The target, an anti-sigma regulatory factor (Ser/Thr protein kinase) from Nonomuraea, presents a sheet on which greasy, polar and charged side chains lie close together. A binder must cover the nonpolar patches without stranding polar groups away from water.

Target sequence: MRVAAKNPPYAGIKVWFVSEIDDRALLPGLARRELRAWMGDHPALADLEAIASELVTNAVLHGEGAWVRMSLRAVEERERPFWRLSVVDPGLSASVPMPRMPGPHETTGRGLWMVDSLTNGCWETSLTQMGERVVSALLPR

Starting minibinder, 71 residues: MKLVIKQPGLYVYEIDDENIEIFVWKEPDGKLQVSVINYANKNLEKKILDPEPPEEEIEEVIKELLEKVRQ

Predicted complex (target, then binder):
């Protein structure tokens, strides 16, 4: 077993139901709040907050989902430690998001380009036959 | 498989494979969603159950979905 005595635990998991939130535009801020609660003063917190904010924003922009799920888990790949941050929403189309470089005139949101930069390209998105969209990002821990 | 998180309306199971995530959660209408994700191949399988299924049914569904995500 790559992990000495046990599997690495989840740092946190949260499911939001859109019907229970006054304004879905609040979800990215709620996601950052959850990460602060899970991580405390961990060195990766700022990067994880930025990534989570973008991933949750994209999940909300898909517009029709009844829920959004976020999880953060300590994982190892080739015996190197990572944080895996995952955001899942019900998905409503076959489209797959692509990184988009912000133009020189964009002043808000760094888009998936920022996620790509912060993870050194170690992020992925899937849209399955079940219709759910999974976006995950690996960050060294 | 092992139940590692138990909250009202949300259960997380683990197996000895960190690429597999197993979530079971209750929707506001009372139905139960069983979701299994395999991050190694990006397969996701889910099944929605009528409210208050027996625990045996939940575990059987998890085993079924695990088999599908590992293909």
């Amino acid at each position: 077993m790559r992990v000495a005595a046990k599997n690495p635990p989840y740092a946190g998991i949260k499911v939001w139901f859109v019907s229970e939130i006054d304004d879905r535009a609040l979800l990215p801020g709620l996601a950052r709040r959850e990460l602060r609660a899970w991580m405390g003063d961990h060195p990766a917190l700022a990067d994880l907050e930025a990534i989570a904010s973008e991933l949750v924003t994209n999940a909300v922009l898909h517009g029709e989902g009844a829920w959004v799920r976020m999880s953060l888990r300590a994982v190892e790949e080739r015996e190197r430690p990572f944080w895996r941050l995952s955001v899942v929403d019900p998905g409503l189309s076959a489209s797959v998001p692509m990184p988009r470089m912000p133009g020189p005139h964009e002043t808000t949101g760094r888009g998936l380009w920022m996620v790509d930069s912060l993870t050194n390209g170690c992020w992925e998105t899937s849209l399955t036959q079940m219709g759910e969209r999974v976006v995950s990002a690996l960050l060294p821990r | 498989m092992k139940l590692v998180i138990k909250q009202p309306g949300l259960y997380v199971y683990e197996i000895d494979d960190e690429n597999i995530e197993i979530f079971v959660w209750k929707e506001p209408d009372g139905k139960l969603q069983v979701s299994v994700i395999n991050y190694a191949n990006k397969n996701l399988e889910k099944k929605i159950l009528d409210p208050e299924p027996p625990e045996e049914e939940i575990e059987e569904v998890i085993k079924e979905l695990l088999e599908k995500v590992r293909q």

All structures and binding effects here are computed predictions, not experimental findings. Each trial makes swaps in the reference, the best binder so far.

## Trial 1

Could E21N/L44T boost affinity for the target?

Result: No, predicted binding falls. In the reference, binder E21 packs against target Y10 and forms a salt bridge with target R84, while binder L44 rests on target T128. The variant has no reliable pose; losing either the charge or the nonpolar bulk could be responsible.

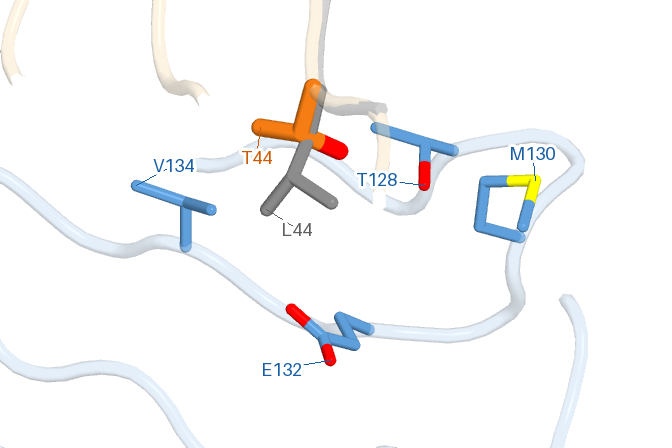
L44T overlaid on the reference pose near target T128, M130 and E132, with the old side chain gray, the new orange and target residues blue. Here and below, any dashes link polar atoms that lie close in one sampled model; the text follows the consensus of the predictions, so the two can differ.

## Trial 2

Claim: D16K/K26R and the reference bind about equally. True or false?

Result: False; the variant is predicted to bind worse. Binder loop residue D16 has no lasting target contact, and binder K26 only grazes target F17. The variant cannot be placed confidently, and these sparse contacts do not explain why.

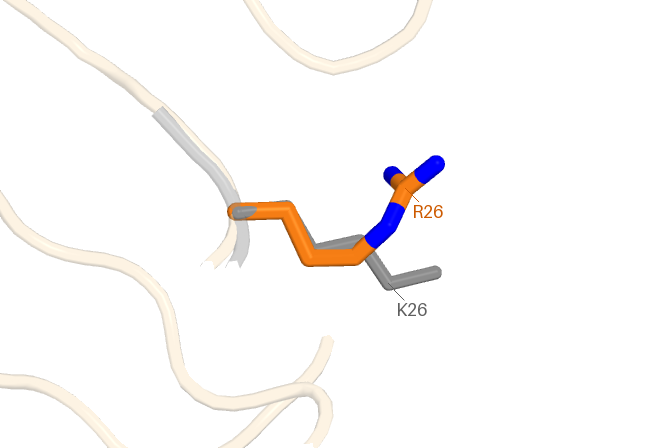
K26R overlaid on the reference pose, with no target residue close enough to draw.

## Trial 3

If E18N/F23S were made, would binding suffer?

Result: Yes, modelled binding suffers, and the pose becomes uncertain. Binder E18, in a loop, touches target V75 and makes backbone-mediated hydrogen bonds with target R73, E76 and R84. Binder F23, on strand 3, covers target Y10, I13 and R69. Serine probably leaves that patch bare, though either swap could contribute.

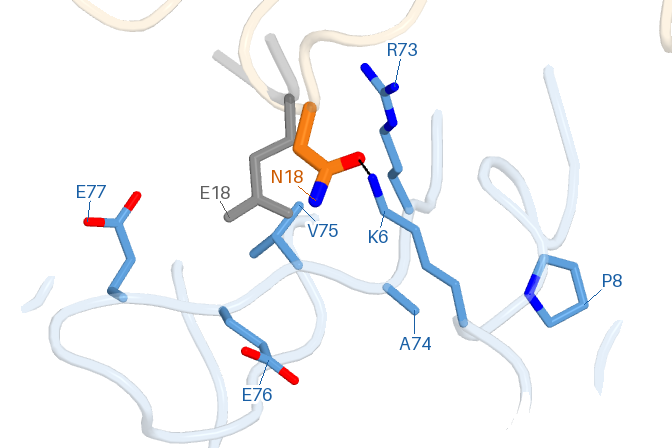
E18N near target R73, V75 and E76.

## Trial 4

If you tried V12A/E18D/S35E/D50E, what would you anticipate?

Result: A predicted improvement, and this becomes the reference. On strand 4, binder S35 hardly reaches target R69, whereas E35 forms a salt bridge with it, despite lying near the target's acidic E132. Binder A12 keeps target Y10 but loses I13, binder D18 preserves the loop's contacts, and binder E50 stays clear. Binder V4 also gains packing against target P9 and Y10. The new charge pair is a plausible cause, but is not tested alone.

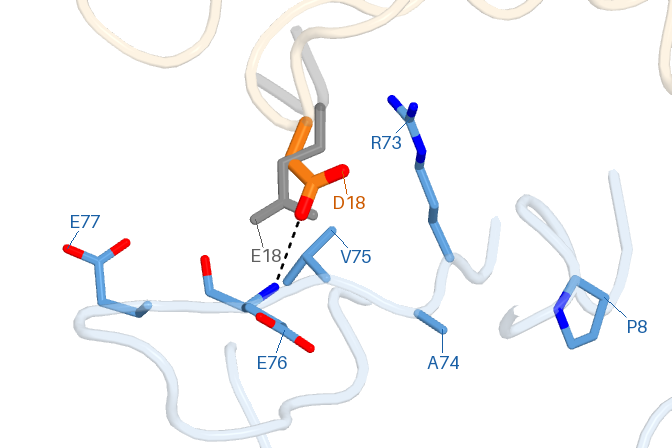
E18D near target R73, V75 and E76.

## Trial 5

Does F23I leave affinity intact?

Result: No, predicted affinity rises greatly, and the swap is kept. Binder I23 still meets target I13 and R69 but releases Y10. Nearby, binder E21 trades its contacts with target R73 and R84 for hydrogen bonds to target Y10 and S71. The smaller, branched side chain may preserve nonpolar packing while making room for these bonds.

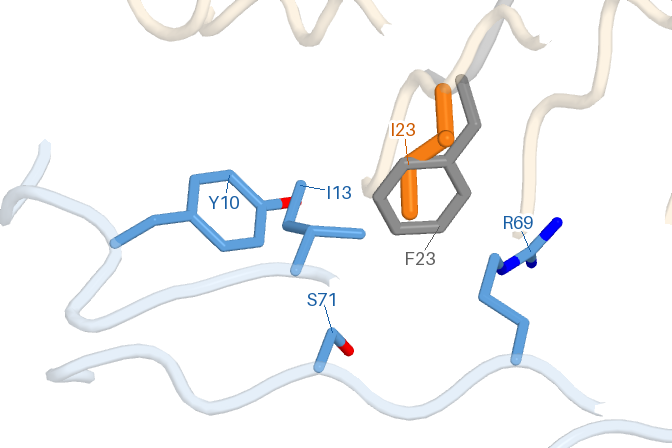
F23I among target Y10, I13, R69 and S71.

## Trial 6

Could A12E/I23M/E27D/E35Y strengthen binding?

Result: No, predicted binding drops steeply, with no dependable pose. In the reference, binder A12 and I23 lie against target Y10 and I13 respectively, and binder E27 skims target F17. Removing the salt bridge from binder E35 to target R69 may hurt, as may crowding a charge against Y10.

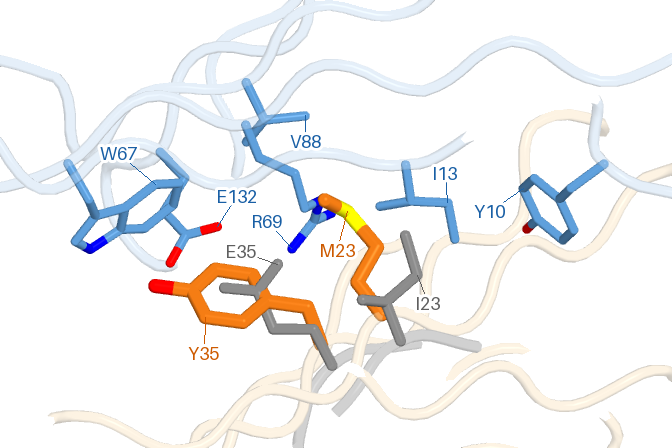
E35Y/I23M overlaid on the reference pose near target I13, R69 and E132.

## Trial 7

Claim: E14R and the reference bind about equally. True or false?

Result: False; computed binding is far worse. Binder E14, on strand 2, pairs with target R73 in the reference. The variant's pose is unresolved, but reversing the charge probably turns attraction into repulsion.

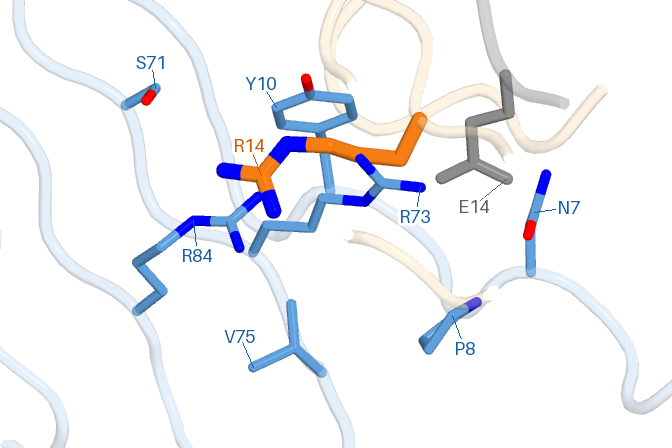
E14R overlaid on the reference pose near target Y10, R73 and R84.

## Trial 8

If I20T were made, would binding suffer?

Result: No, it is predicted to hold steady, and the reference stays. Binder I20, on strand 3, hydrogen-bonds to target R73 through the backbone. Threonine retains that bond, which probably explains the tolerance.

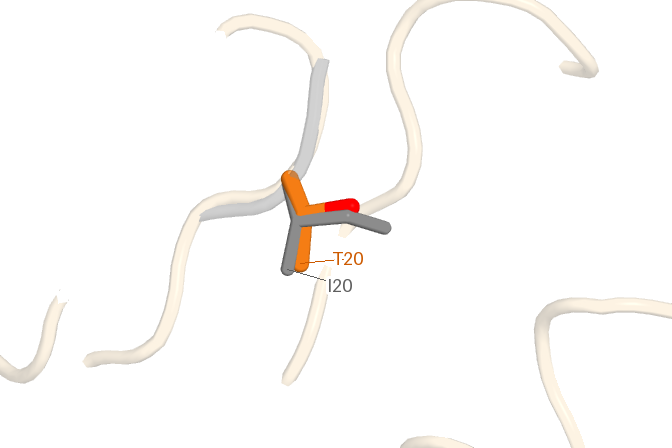
I20T, with no target residue close enough to draw.

## Trial 9

What would you expect from I15M/E45R?

Result: A large predicted decline. Binder loop residue I15 brushes target N7 and R73, while M15 brushes only R73. Binder E45 has no stable partner, and R45 just reaches target Q129. Such small changes do not account for the loss.

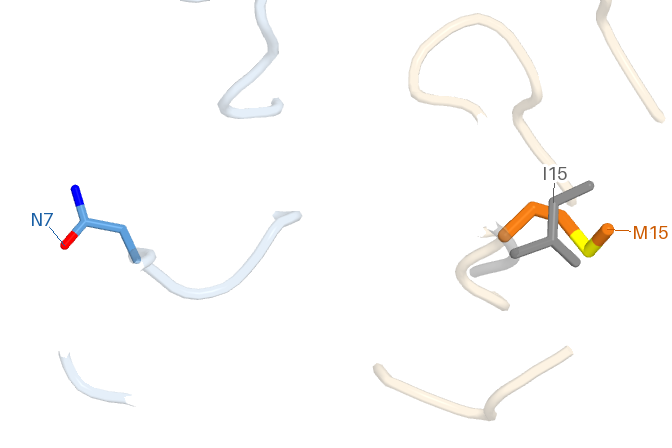
I15M beside target N7.

## Trial 10

Does Y39Q leave affinity intact?

Result: Yes, modelled affinity is about level, and the reference keeps Y39. This binder loop residue packs against target R84 and S136 and hydrogen-bonds to target S86. Glutamine keeps the R84 and S86 interactions and hydrogen-bonds to S136, suggesting the ring is dispensable. Meanwhile, binder E21 leaves target Y10 and S71 for R84.

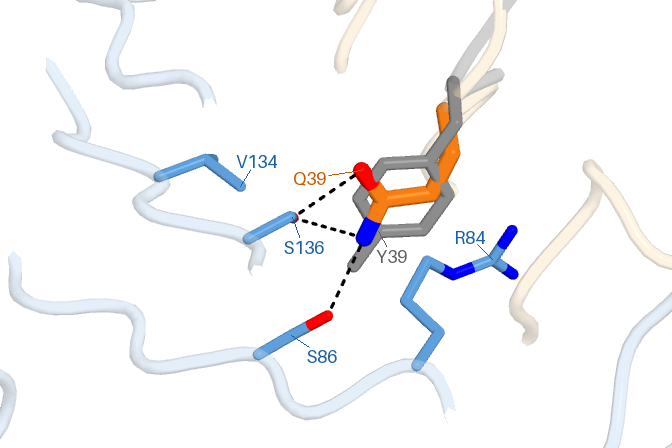
Y39Q facing target R84, S86, V134 and S136.

## Trial 11

Could D17S/P28D boost affinity?

Result: No, predicted affinity falls sharply. Binder S17 gains a backbone hydrogen bond to target R73, which D17 only grazes. In another loop, binder P28 rests on target F17, while D28 scarcely touches it. Trading a rigid, nonpolar ring for a charge beside an aromatic group may outweigh the new bond, though the swaps are not separated.

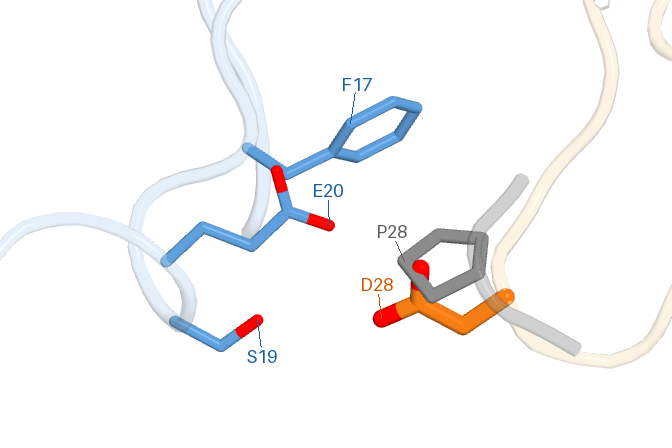
P28D near target F17, S19 and E20.

## Trial 12

Claim: E14W/D18P/E21F/L44F and the reference bind about equally. True or false?

Result: False; predicted binding is far worse, with no trustworthy pose. Three acids disappear near target R73 and R84. Phenylalanine cannot reproduce binder E21's hydrogen bonds, and proline removes a backbone NH from the binder's loop. Binder L44, against target T128, M130 and E132, also grows bulkier. Any of these could matter.

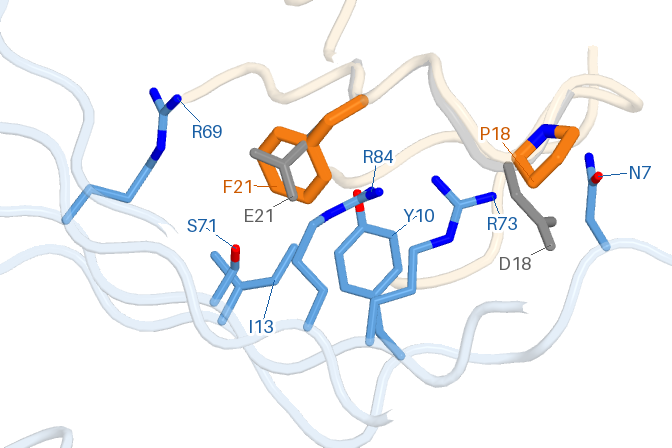
E21F/D18P overlaid on the reference pose near target Y10, S71, R73 and R84.

## Trial 13

If Y13W/K42D were made, would binding suffer?

Result: No, computed binding improves, and both swaps join the reference. Binder position 13 lacks a steady target contact either way. On strand 5, binder K42 forms a salt bridge with target E124; D42 puts a like charge there while still touching target S126. Binder E27 gains packing on target F17, but the contacts do not readily explain the improvement.

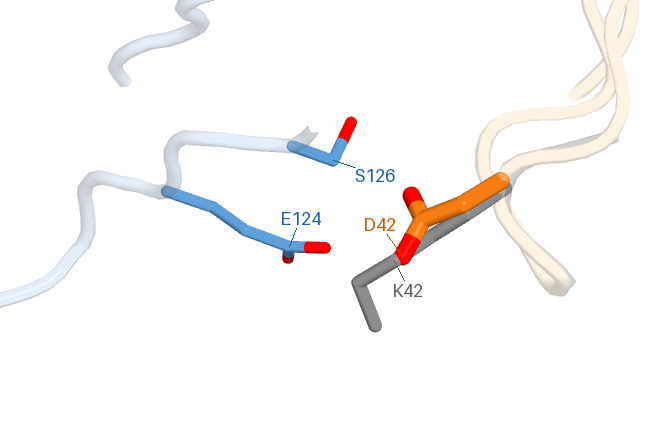
K42D beside target E124 and S126.

## Trial 14

If you tried E27I/Y39E, what would you anticipate?

Result: A steep predicted decline, and an uncertain pose. In the reference, binder E27 lies against target F17, and binder Y39 meets target R84, S86 and S136. Since glutamine is tolerated at 39, partly burying glutamate's charge may be costly even near arginine, but E27I could equally be responsible.

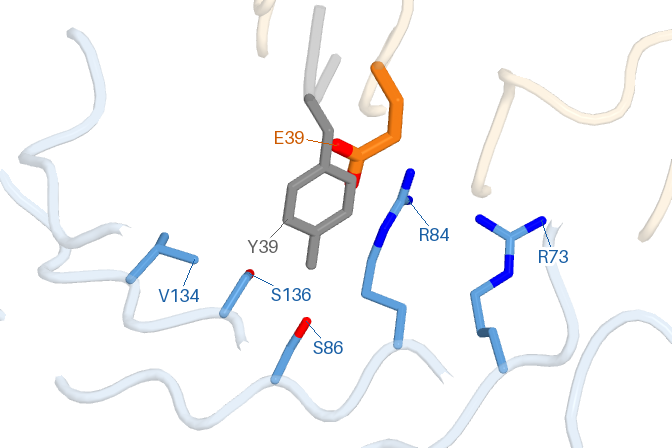
Y39E near target R84, S86 and S136.

## Trial 15

Does D18K leave affinity intact?

Result: No, predicted affinity drops. Binder K18 makes backbone hydrogen bonds with target R73 and R84, but loses D18's contacts with target V75 and E76. It also brings positive charge close to R73, which probably repels it.

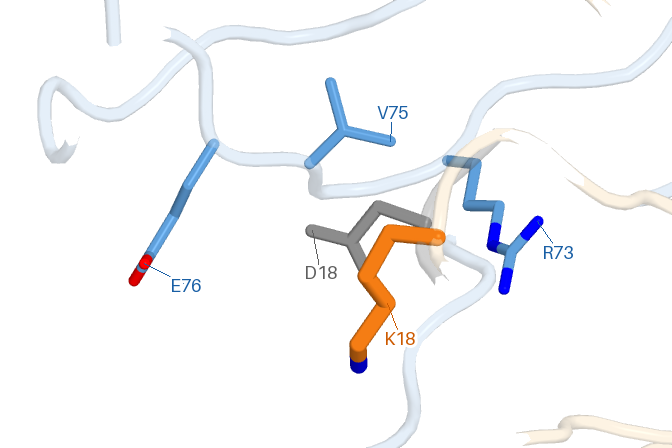
D18K near target R73, V75 and E76.

## Trial 16

Could A12V/I23F/W25F/Q33N strengthen binding?

Result: No, modelled binding is much weaker. Binder V12 packs against target Y10 and I13, binder F23 returns to Y10, and binder E21 loses its bond to target S71. Binder F25 keeps tryptophan's contacts with target V15, F17 and W67 but misses R69. Binder position 33 remains unengaged. Undoing trial 5 likely contributes, although the other swaps may too.

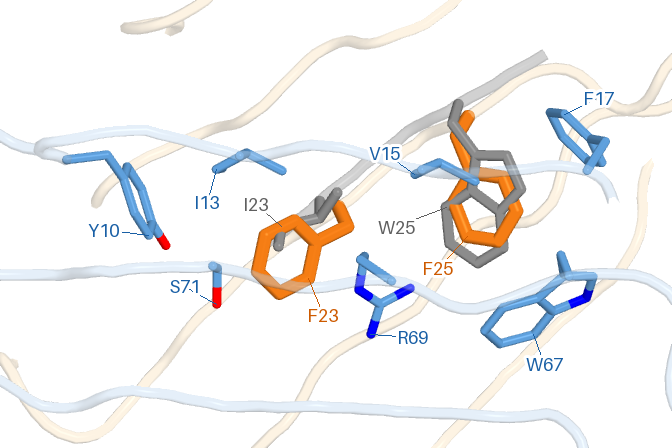
W25F/I23F against target Y10, I13, V15, F17, W67 and R69.

## What the target wants

The best design comes from trial 13 and is predicted to bind far better than the start. It carries V12A/Y13W/E18D/F23I/S35E/K42D/D50E.

Final sequence: MKLVIKQPGLYAWEIDDDNIEIIVWKEPDGKLQVEVINYANDNLEKKILEPEPPEEEIEEVIKELLEKVRQ

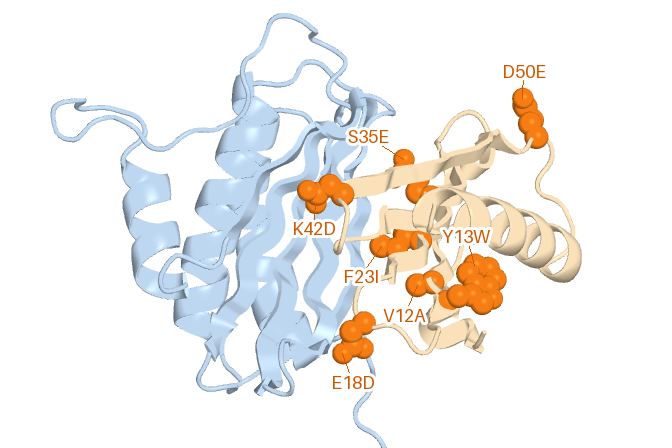
The final complex, with the target pale blue, the binder pale orange and side chains that differ from the start as orange spheres.

The predictions favor nonpolar cover from binder V4, I5, L10, I23, W25 and P28 over the target surface around Y10, I13 and F17, with binder L44 against target T128 and M130. The clearest preference is isoleucine over phenylalanine at binder position 23.

Around this packing, they favor acids at binder positions 14 and 18 near target R73, at 21 for hydrogen bonds to target Y10 and S71, and probably at 35 opposite target R69. Binder position 39 accepts tyrosine or glutamine, both neutral hydrogen bonders, and position 20 accepts isoleucine or threonine.

The predictions argue against positive charge at binder positions 14 and 18 and, less certainly because those swaps come with others, against acids at 12, 28 and 39.